# Fitting a nanobody to a BrnT family toxin

Our target is a bacterial toxin of the BrnT family. The site we are looking at combines a helix, neighbouring strands and loops, and the start of the chain, with hydrophobic side chains set among arginines.

Here is the target: MARARFEWDSKKDEGNPEKHGVSFARAQFAFADPHRVIAEDIQHSSDERRHYCFGWVDGGILTVRFTFRNDVIRIFGAGYWRKGRRIYERENKIHRRASRRPQGYS

And here is our starting nanobody: EVQLLESGGGEVQPGGSLRLSCAASGFTVSDSAMSWYRQAPGKQREWVSTITSDGDTAYAESVKGRFTISRDNAKNTLYLQMSSLRAEDTAVYYCAKFHLGYPGGRLRGFDYWGQGTLVTVKP

Predicted structure:
Amino acid sequence: MARARFEWDSKKDEGNPEKHGVSFARAQFAFADPHRVIAEDIQHSSDERRHYCFGWVDGGILTVRFTFRNDVIRIFGAGYWRKGRRIYERENKIHRRASRRPQGYS
Amino acid sequence: EVQLLESGGGEVQPGGSLRLSCAASGFTVSDSAMSWYRQAPGKQREWVSTITSDGDTAYAESVKGRFTISRDNAKNTLYLQMSSLRAEDTAVYYCAKFHLGYPGGRLRGFDYWGQGTLVTVKP
Repeated sequence: MARARFEWDSKKDEGNPEKHGVSFARAQFAFADPHRVIAEDIQHSSDERRHYCFGWVDGGILTVRFTFRNDVIRIFGAGYWRKGRRIYERENKIHRRASRRPQGYS
Repeated sequence: EVQLLESGGGEVQPGGSLRLSCAASGFTVSDSAMSWYRQAPGKQREWVSTITSDGDTAYAESVKGRFTISRDNAKNTLYLQMSSLRAEDTAVYYCAKFHLGYPGGRLRGFDYWGQGTLVTVKP
């Protein structure tokens, strides 16, 4: 049985909003997206298994970089990257540009 | 072990208010991110709101300013206060707990769900 607890390095988090427009605290919400996509980062998992979560946060599809050990999700990166958006849309079979658009704006 | 029981649904007039409850057992609500979802007939299940273990909150655009997620750690209960209700809010509302595991050596996300509580906003 696993509990989803979140941790991160506070110093890395302090810089992330300025660089990528999102805090790690906000990145937690990607995991609440029921259409989230979780994938392993095979290229960067040689020492420690690293993963992505692609999920909807604050009007966009966020890529969250994390590790998972002892029932703890440790976030070490987050950003709104086009590759992550494309993976999310492909896995969910979505081909629209405006995901907010049930009401038709923008 | 993990059990979630929603209550508080019912019929309400447009503009009315309801408070939904989700009684949790088998875990402590403050140790996990907790969410509300809803599913209207013929539609996909829709995220409504999340509260994190740290108490940060987020809402779907369609409910911002009208719904408030909260919890009572002493009662181990999650709440959704709904106000200014509209016909499009009619749905079965579910609370959910997210978790991760390694079934078969591959990391996967899972949600524990309650049975749901029906909210009907009369036209």

Every structure and binding outcome I describe comes from computation, not measurement. Numbering is sequential along each chain, with no antibody scheme. Each design is built on, and compared with, the best so far, which I call the template.

## 1. Position 58

Predicted binding after mutating alanine 58 to tryptophan is reduced. This CDR2 alanine rests against target Phe29, and with tryptophan no reliable arrangement emerges. Perhaps the ring needs more room than the helix leaves.

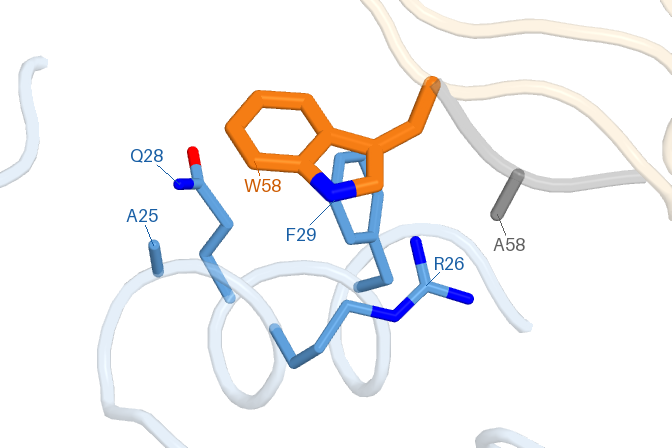
Alanine 58 (gray) to tryptophan (orange), with target Gln28 and Phe29 in blue. Each close-up shows one of several predicted models, with close polar atoms joined by dashes; only those that persist from model to model count as bonds in the text.

## 2. Position 33

Here we examine alanine 33 to leucine, and modelled binding is greatly enhanced. In CDR1, alanine only grazes target Ala4 and Phe6, whereas leucine settles against Phe6 and Ala32, probably filling a hydrophobic gap. Binder Asp56 also gains a hydrogen bond to target Gln28. This becomes our template.

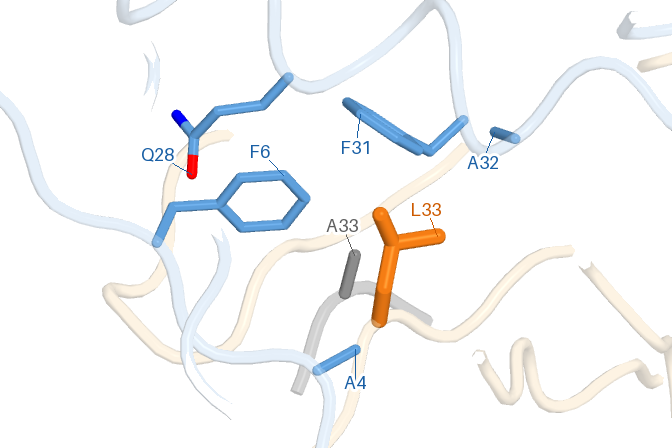
Alanine 33 to leucine, with target Phe6, Phe31 and Ala32.

## 3. Positions 35 and 99

With serine 35 to glycine and histidine 99 to tryptophan, the design is predicted to outperform the template. Neither new residue makes firm contact, but binder Leu33 now reaches target Phe31, and binder Phe98 trades target Ala4 and Phe31 for Ala32 and Pro34. The benefit may be indirect. We carry both mutations forward.

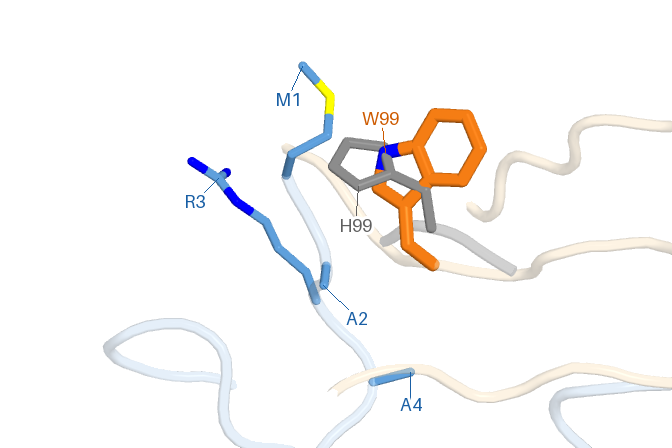
Histidine 99 to tryptophan, with target Met1 through Ala4.

## 4. Positions 52 and 98

After threonine 52 to serine and phenylalanine 98 to leucine, computed binding falls. Serine keeps target Phe29 but loses Gln28. In CDR3, leucine meets target Phe31 instead of Ala32, Pro34 and Arg36. Either smaller side chain could be responsible.

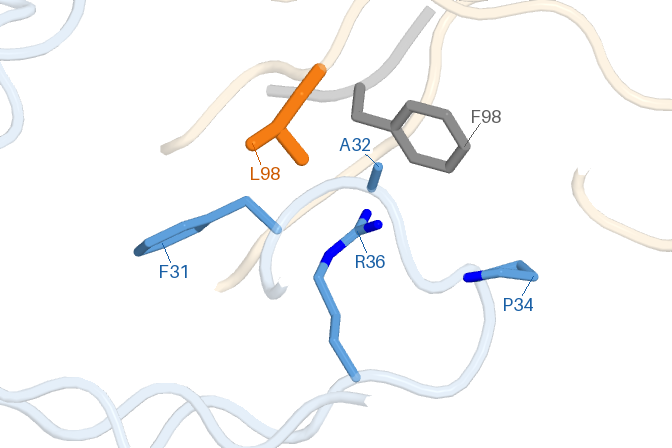
Phenylalanine 98 to leucine, with target Phe31, Pro34 and Arg36.

## 5. Position 98

Now take phenylalanine 98 to histidine alone, which diminishes predicted binding. Histidine holds target Ala32 but lets go of Pro34 and Arg36. A smaller, more polar ring seems to cover this patch less well.

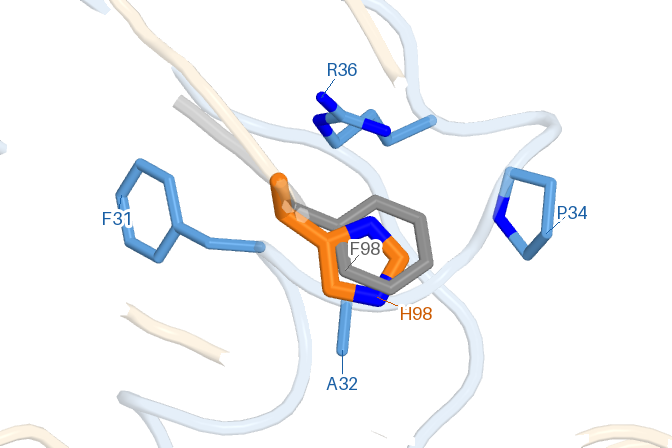
Phenylalanine 98 to histidine, with target Ala32, Pro34 and Arg36.

## 6. Positions 33 and 58

The design with leucine 33 to alanine and alanine 58 to leucine is expected to bind far worse than the template. Position 33 surrenders target Phe6, Phe31 and Ala32, while position 58 adds target Arg26. Given design 2, reopening that gap is the likely cost.

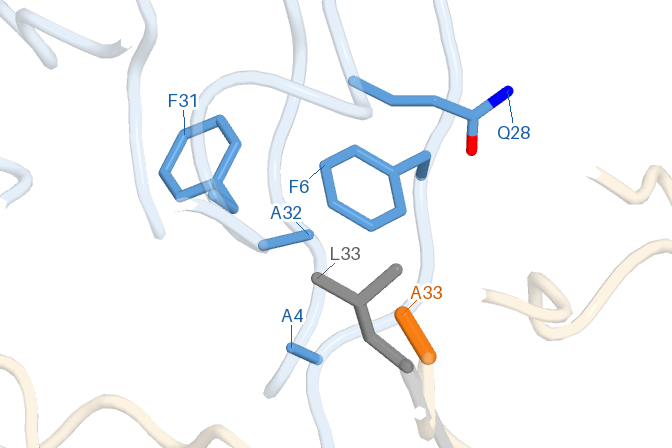
Leucine 33 to alanine, with target Phe6, Phe31 and Ala32.

## 7. Positions 98 and 100

Modelled binding after phenylalanine 98 to valine and leucine 100 to valine drops sharply. The nanobody shifts, and position 98 exchanges its packing for a backbone hydrogen bond to target Arg5. Position 100 keeps target Phe31, Phe68 and Ile73 but loses Ile38 and Phe66. Both valines may be too short.

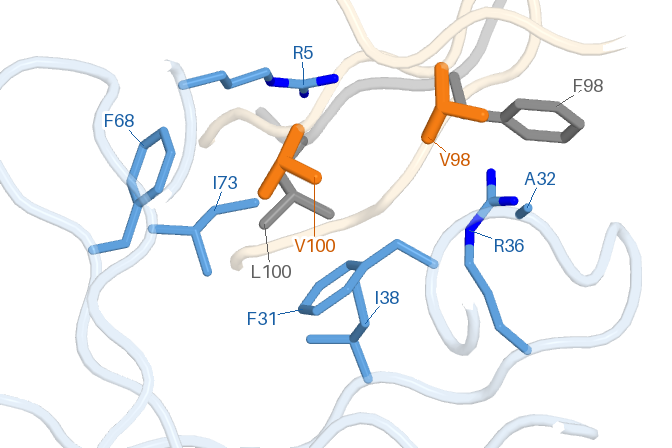
Phenylalanine 98 and leucine 100 to valine, with target Arg5, Phe31 and Ile38.

## 8. Positions 33 and 100

Consider leucine 33 to valine with leucine 100 to tryptophan. Predicted binding is greatly diminished. Valine retains only target Phe6, and tryptophan gains target Arg36 while losing Phe66. Bulk in one place apparently cannot replace packing lost in another.

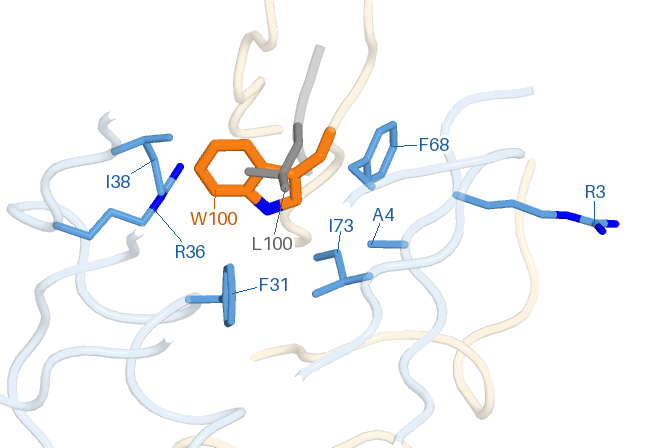
Leucine 100 to tryptophan, with target Phe31, Arg36 and Phe68.

## 9. Positions 33 and 50

With leucine 33 to isoleucine and threonine 50 to isoleucine, our design is predicted to fare far worse than the template. Position 50 still meets target Phe29 and Ala32, but position 33 keeps only target Phe6. Isoleucine matches leucine in size, so where the side chain branches may matter.

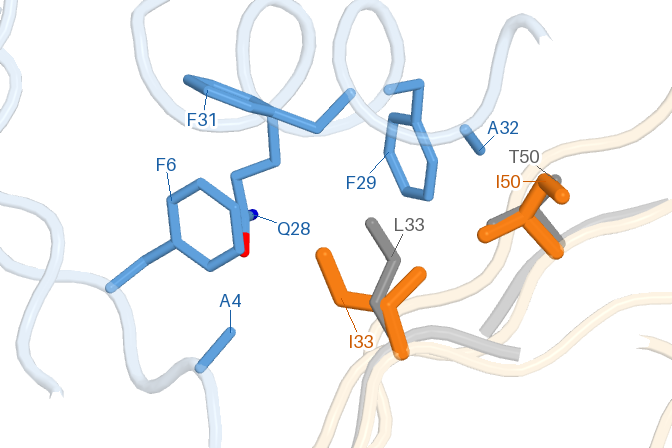
Leucine 33 and threonine 50 to isoleucine, with target Phe6, Phe29 and Ala32.

## 10. Positions 98 and 108

After phenylalanine 98 to aspartate and arginine 108 to glycine, expected binding is much reduced. Binder Arg108 has no stable target contact in the template, and the new complex is too uncertain to read. Placing a charge against target Ala32 and Pro34 could be costly, as could loosening CDR3 with glycine.

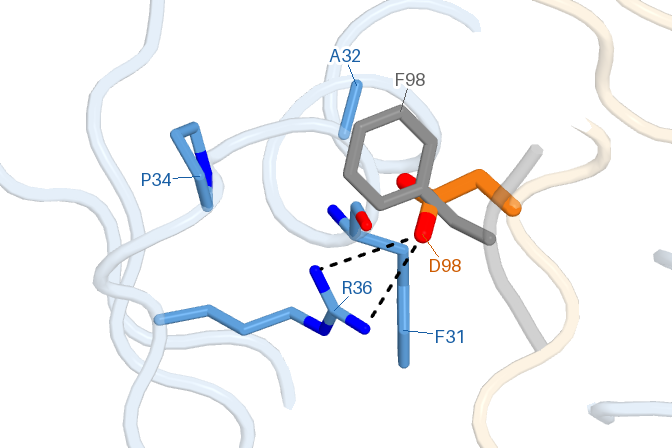
Phenylalanine 98 to aspartate, with target Ala32, Pro34 and Arg36.

## 11. Positions 33 and 98

Here we pair leucine 33 to tryptophan with phenylalanine 98 to leucine, and computed binding weakens. Tryptophan keeps target Phe6 but swaps Phe31 and Ala32 for Ala4 and Phe29. Binder Leu98 again leaves the patch around target Pro34. New framework contacts with target His35 apparently do not compensate.

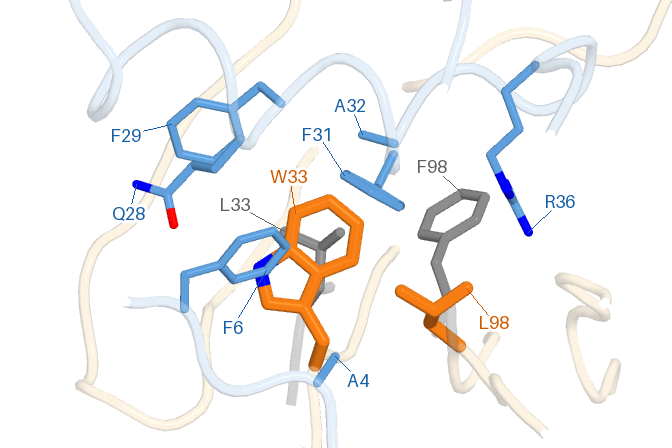
Leucine 33 to tryptophan and phenylalanine 98 to leucine, with target Phe6, Phe29 and Phe31.

## 12. Positions 56 and 100

The design with aspartate 56 to isoleucine and leucine 100 to phenylalanine is predicted to be about level with the template. Position 56 trades its hydrogen bond to target Gln28 for packing against Ala25 and Phe29. Phenylalanine preserves most of leucine's hydrophobic contacts. The mutations may be neutral or may cancel, and the template stays.

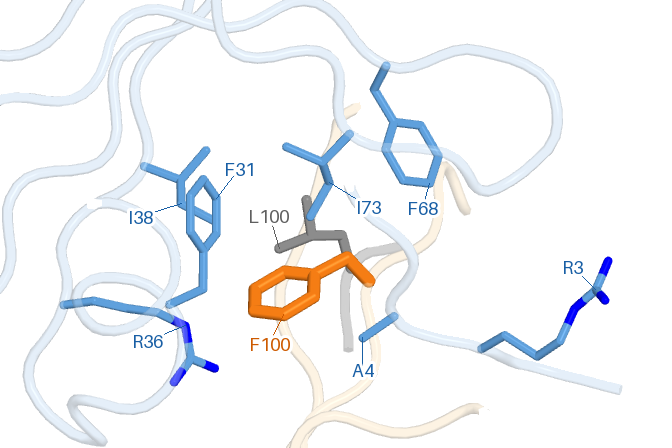
Leucine 100 to phenylalanine, with target Phe31, Ile38 and Phe68.

## 13. Positions 31 and 105

Modelled binding after aspartate 31 to leucine and glycine 105 to alanine is reduced. Aspartate only brushes target Ala4 and Arg5, while leucine leans on Arg3. Position 105 keeps its backbone hydrogen bond to target Arg49. These contacts do not explain the decline.

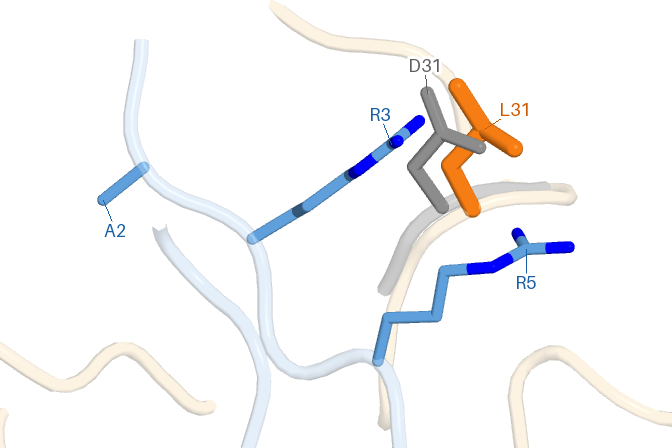
Aspartate 31 to leucine, with target Arg3 and Arg5.

## 14. Positions 31 and 52

Now examine aspartate 31 to serine with threonine 52 to serine. Predicted binding is essentially unaffected. Contacts at both positions change little, but the nanobody moves, and its Ser53 and Asp54 replace Asp56 in hydrogen bonding to target Gln28. That may offset losses in CDR3. We keep the template.

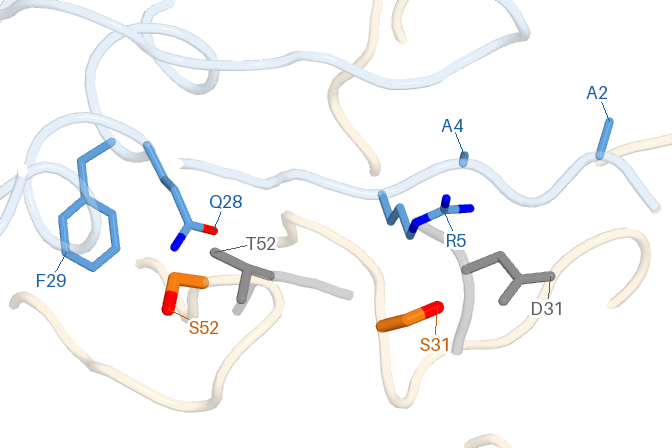
Aspartate 31 and threonine 52 to serine, with target Ala4, Gln28 and Phe29.

## 15. Positions 26 and 54

With glycine 26 to arginine and aspartate 54 to glycine, the design is expected to bind better than the template. Position 26 has no lasting target contact before or after, and position 54 loses a glancing touch on target Phe6. The contacts leave this gain unexplained. Both mutations join the template.

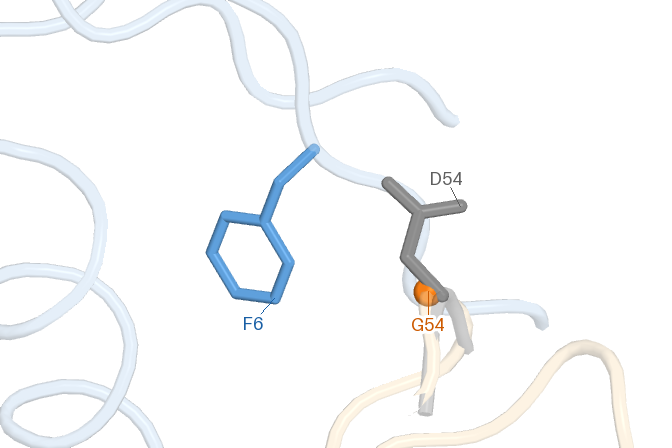
Aspartate 54 to glycine, with target Phe6.

## 16. Positions 32 and 53

After serine 32 to arginine and serine 53 to leucine, computed binding falls steeply. Arginine, like the serine it replaces, only skims the target's first residues. Leucine still meets target Arg5 but lacks the hydroxyl that bonds to the backbone of target Ala4, a plausible part of the cost.

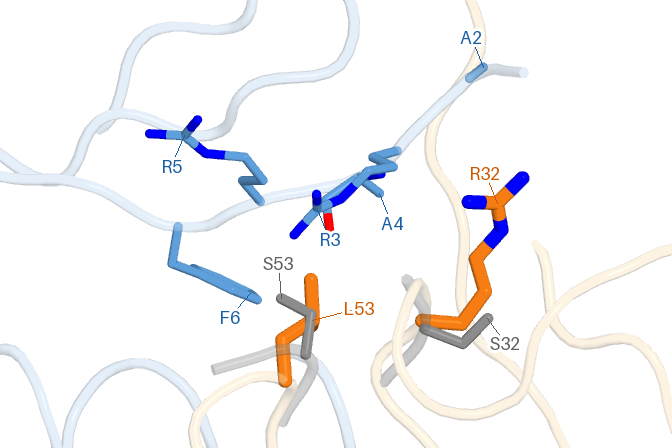
Serine 32 to arginine and serine 53 to leucine, with target Ala2 through Phe6.

## 17. Positions 50 and 107

Take threonine 50 to proline with leucine 107 to glutamine. Modelled binding is greatly diminished. Proline keeps target Phe29, but the nanobody shifts and position 107 loses target Ile38, His51, Phe66 and Phe68. Glutamine probably suits that largely hydrophobic surface poorly, and proline may distort its own strand.

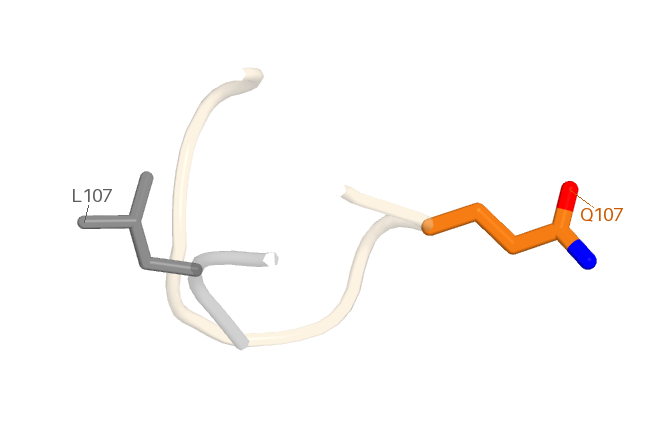
Leucine 107 to glutamine, with the old binder laid onto the new pose and no target residue near enough to draw.

## 18. Positions 53 and 107

The design with serine 53 to tryptophan and leucine 107 to tryptophan is predicted to perform far worse than the template. Position 53 still bonds to target Ala4, and position 107 keeps its partners, adding a hydrogen bond to target His51. However, binder Asp31 and Lys97 lose hydrogen bonds to the target backbone, so the bulky rings may disturb the wider fit.

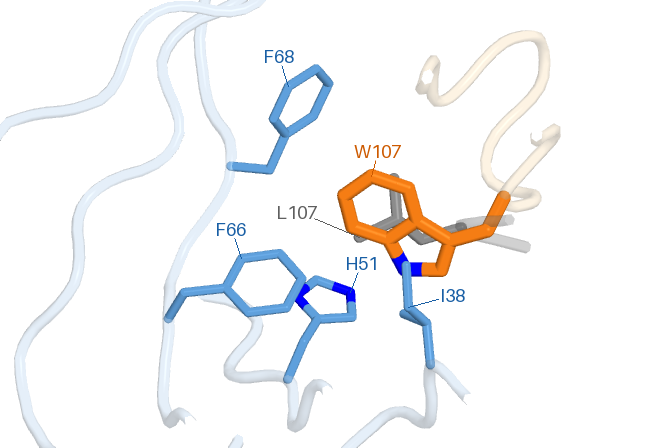
Leucine 107 to tryptophan, with target Ile38, His51, Phe66 and Phe68.

## What this target wants

Our best is design 15, predicted to bind far better than the start, with a confidently modelled interface. It carries glycine 26 to arginine, alanine 33 to leucine, serine 35 to glycine, aspartate 54 to glycine and histidine 99 to tryptophan.

Here is its sequence: EVQLLESGGGEVQPGGSLRLSCAASRFTVSDSLMGWYRQAPGKQREWVSTITSGGDTAYAESVKGRFTISRDNAKNTLYLQMSSLRAEDTAVYYCAKFWLGYPGGRLRGFDYWGQGTLVTVKP

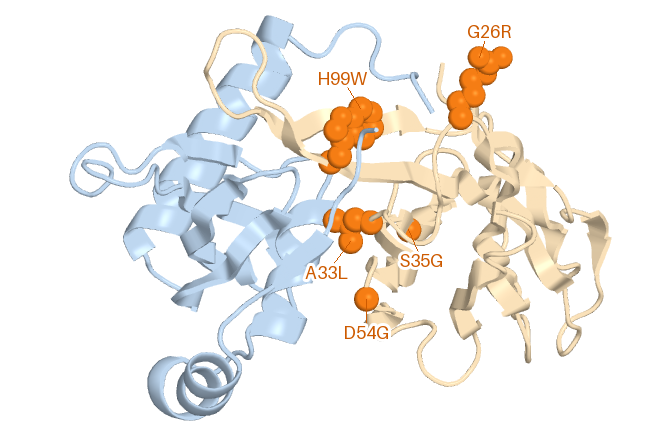
The final complex, with the target pale blue, the binder pale orange and side chains that differ from the start as orange spheres.

So what should you take away? The predictions favor hydrophobic side chains of the right shape. The clearest cases are leucine at binder position 33, against target Phe6, Phe31 and Ala32, and phenylalanine at 98, across target Ala32, Pro34 and Arg36. Paired mutations suggest keeping leucines at 100 and 107 against target Ile38, Phe66 and Phe68, though phenylalanine may serve at 100.

Around that core, they favor small binder residues: alanine at 58, beside target Phe29, and probably serine at 53, bonding to the target backbone. They argue against shortening or rebranching the core side chains, making them polar, or assuming tryptophan will fill their places better.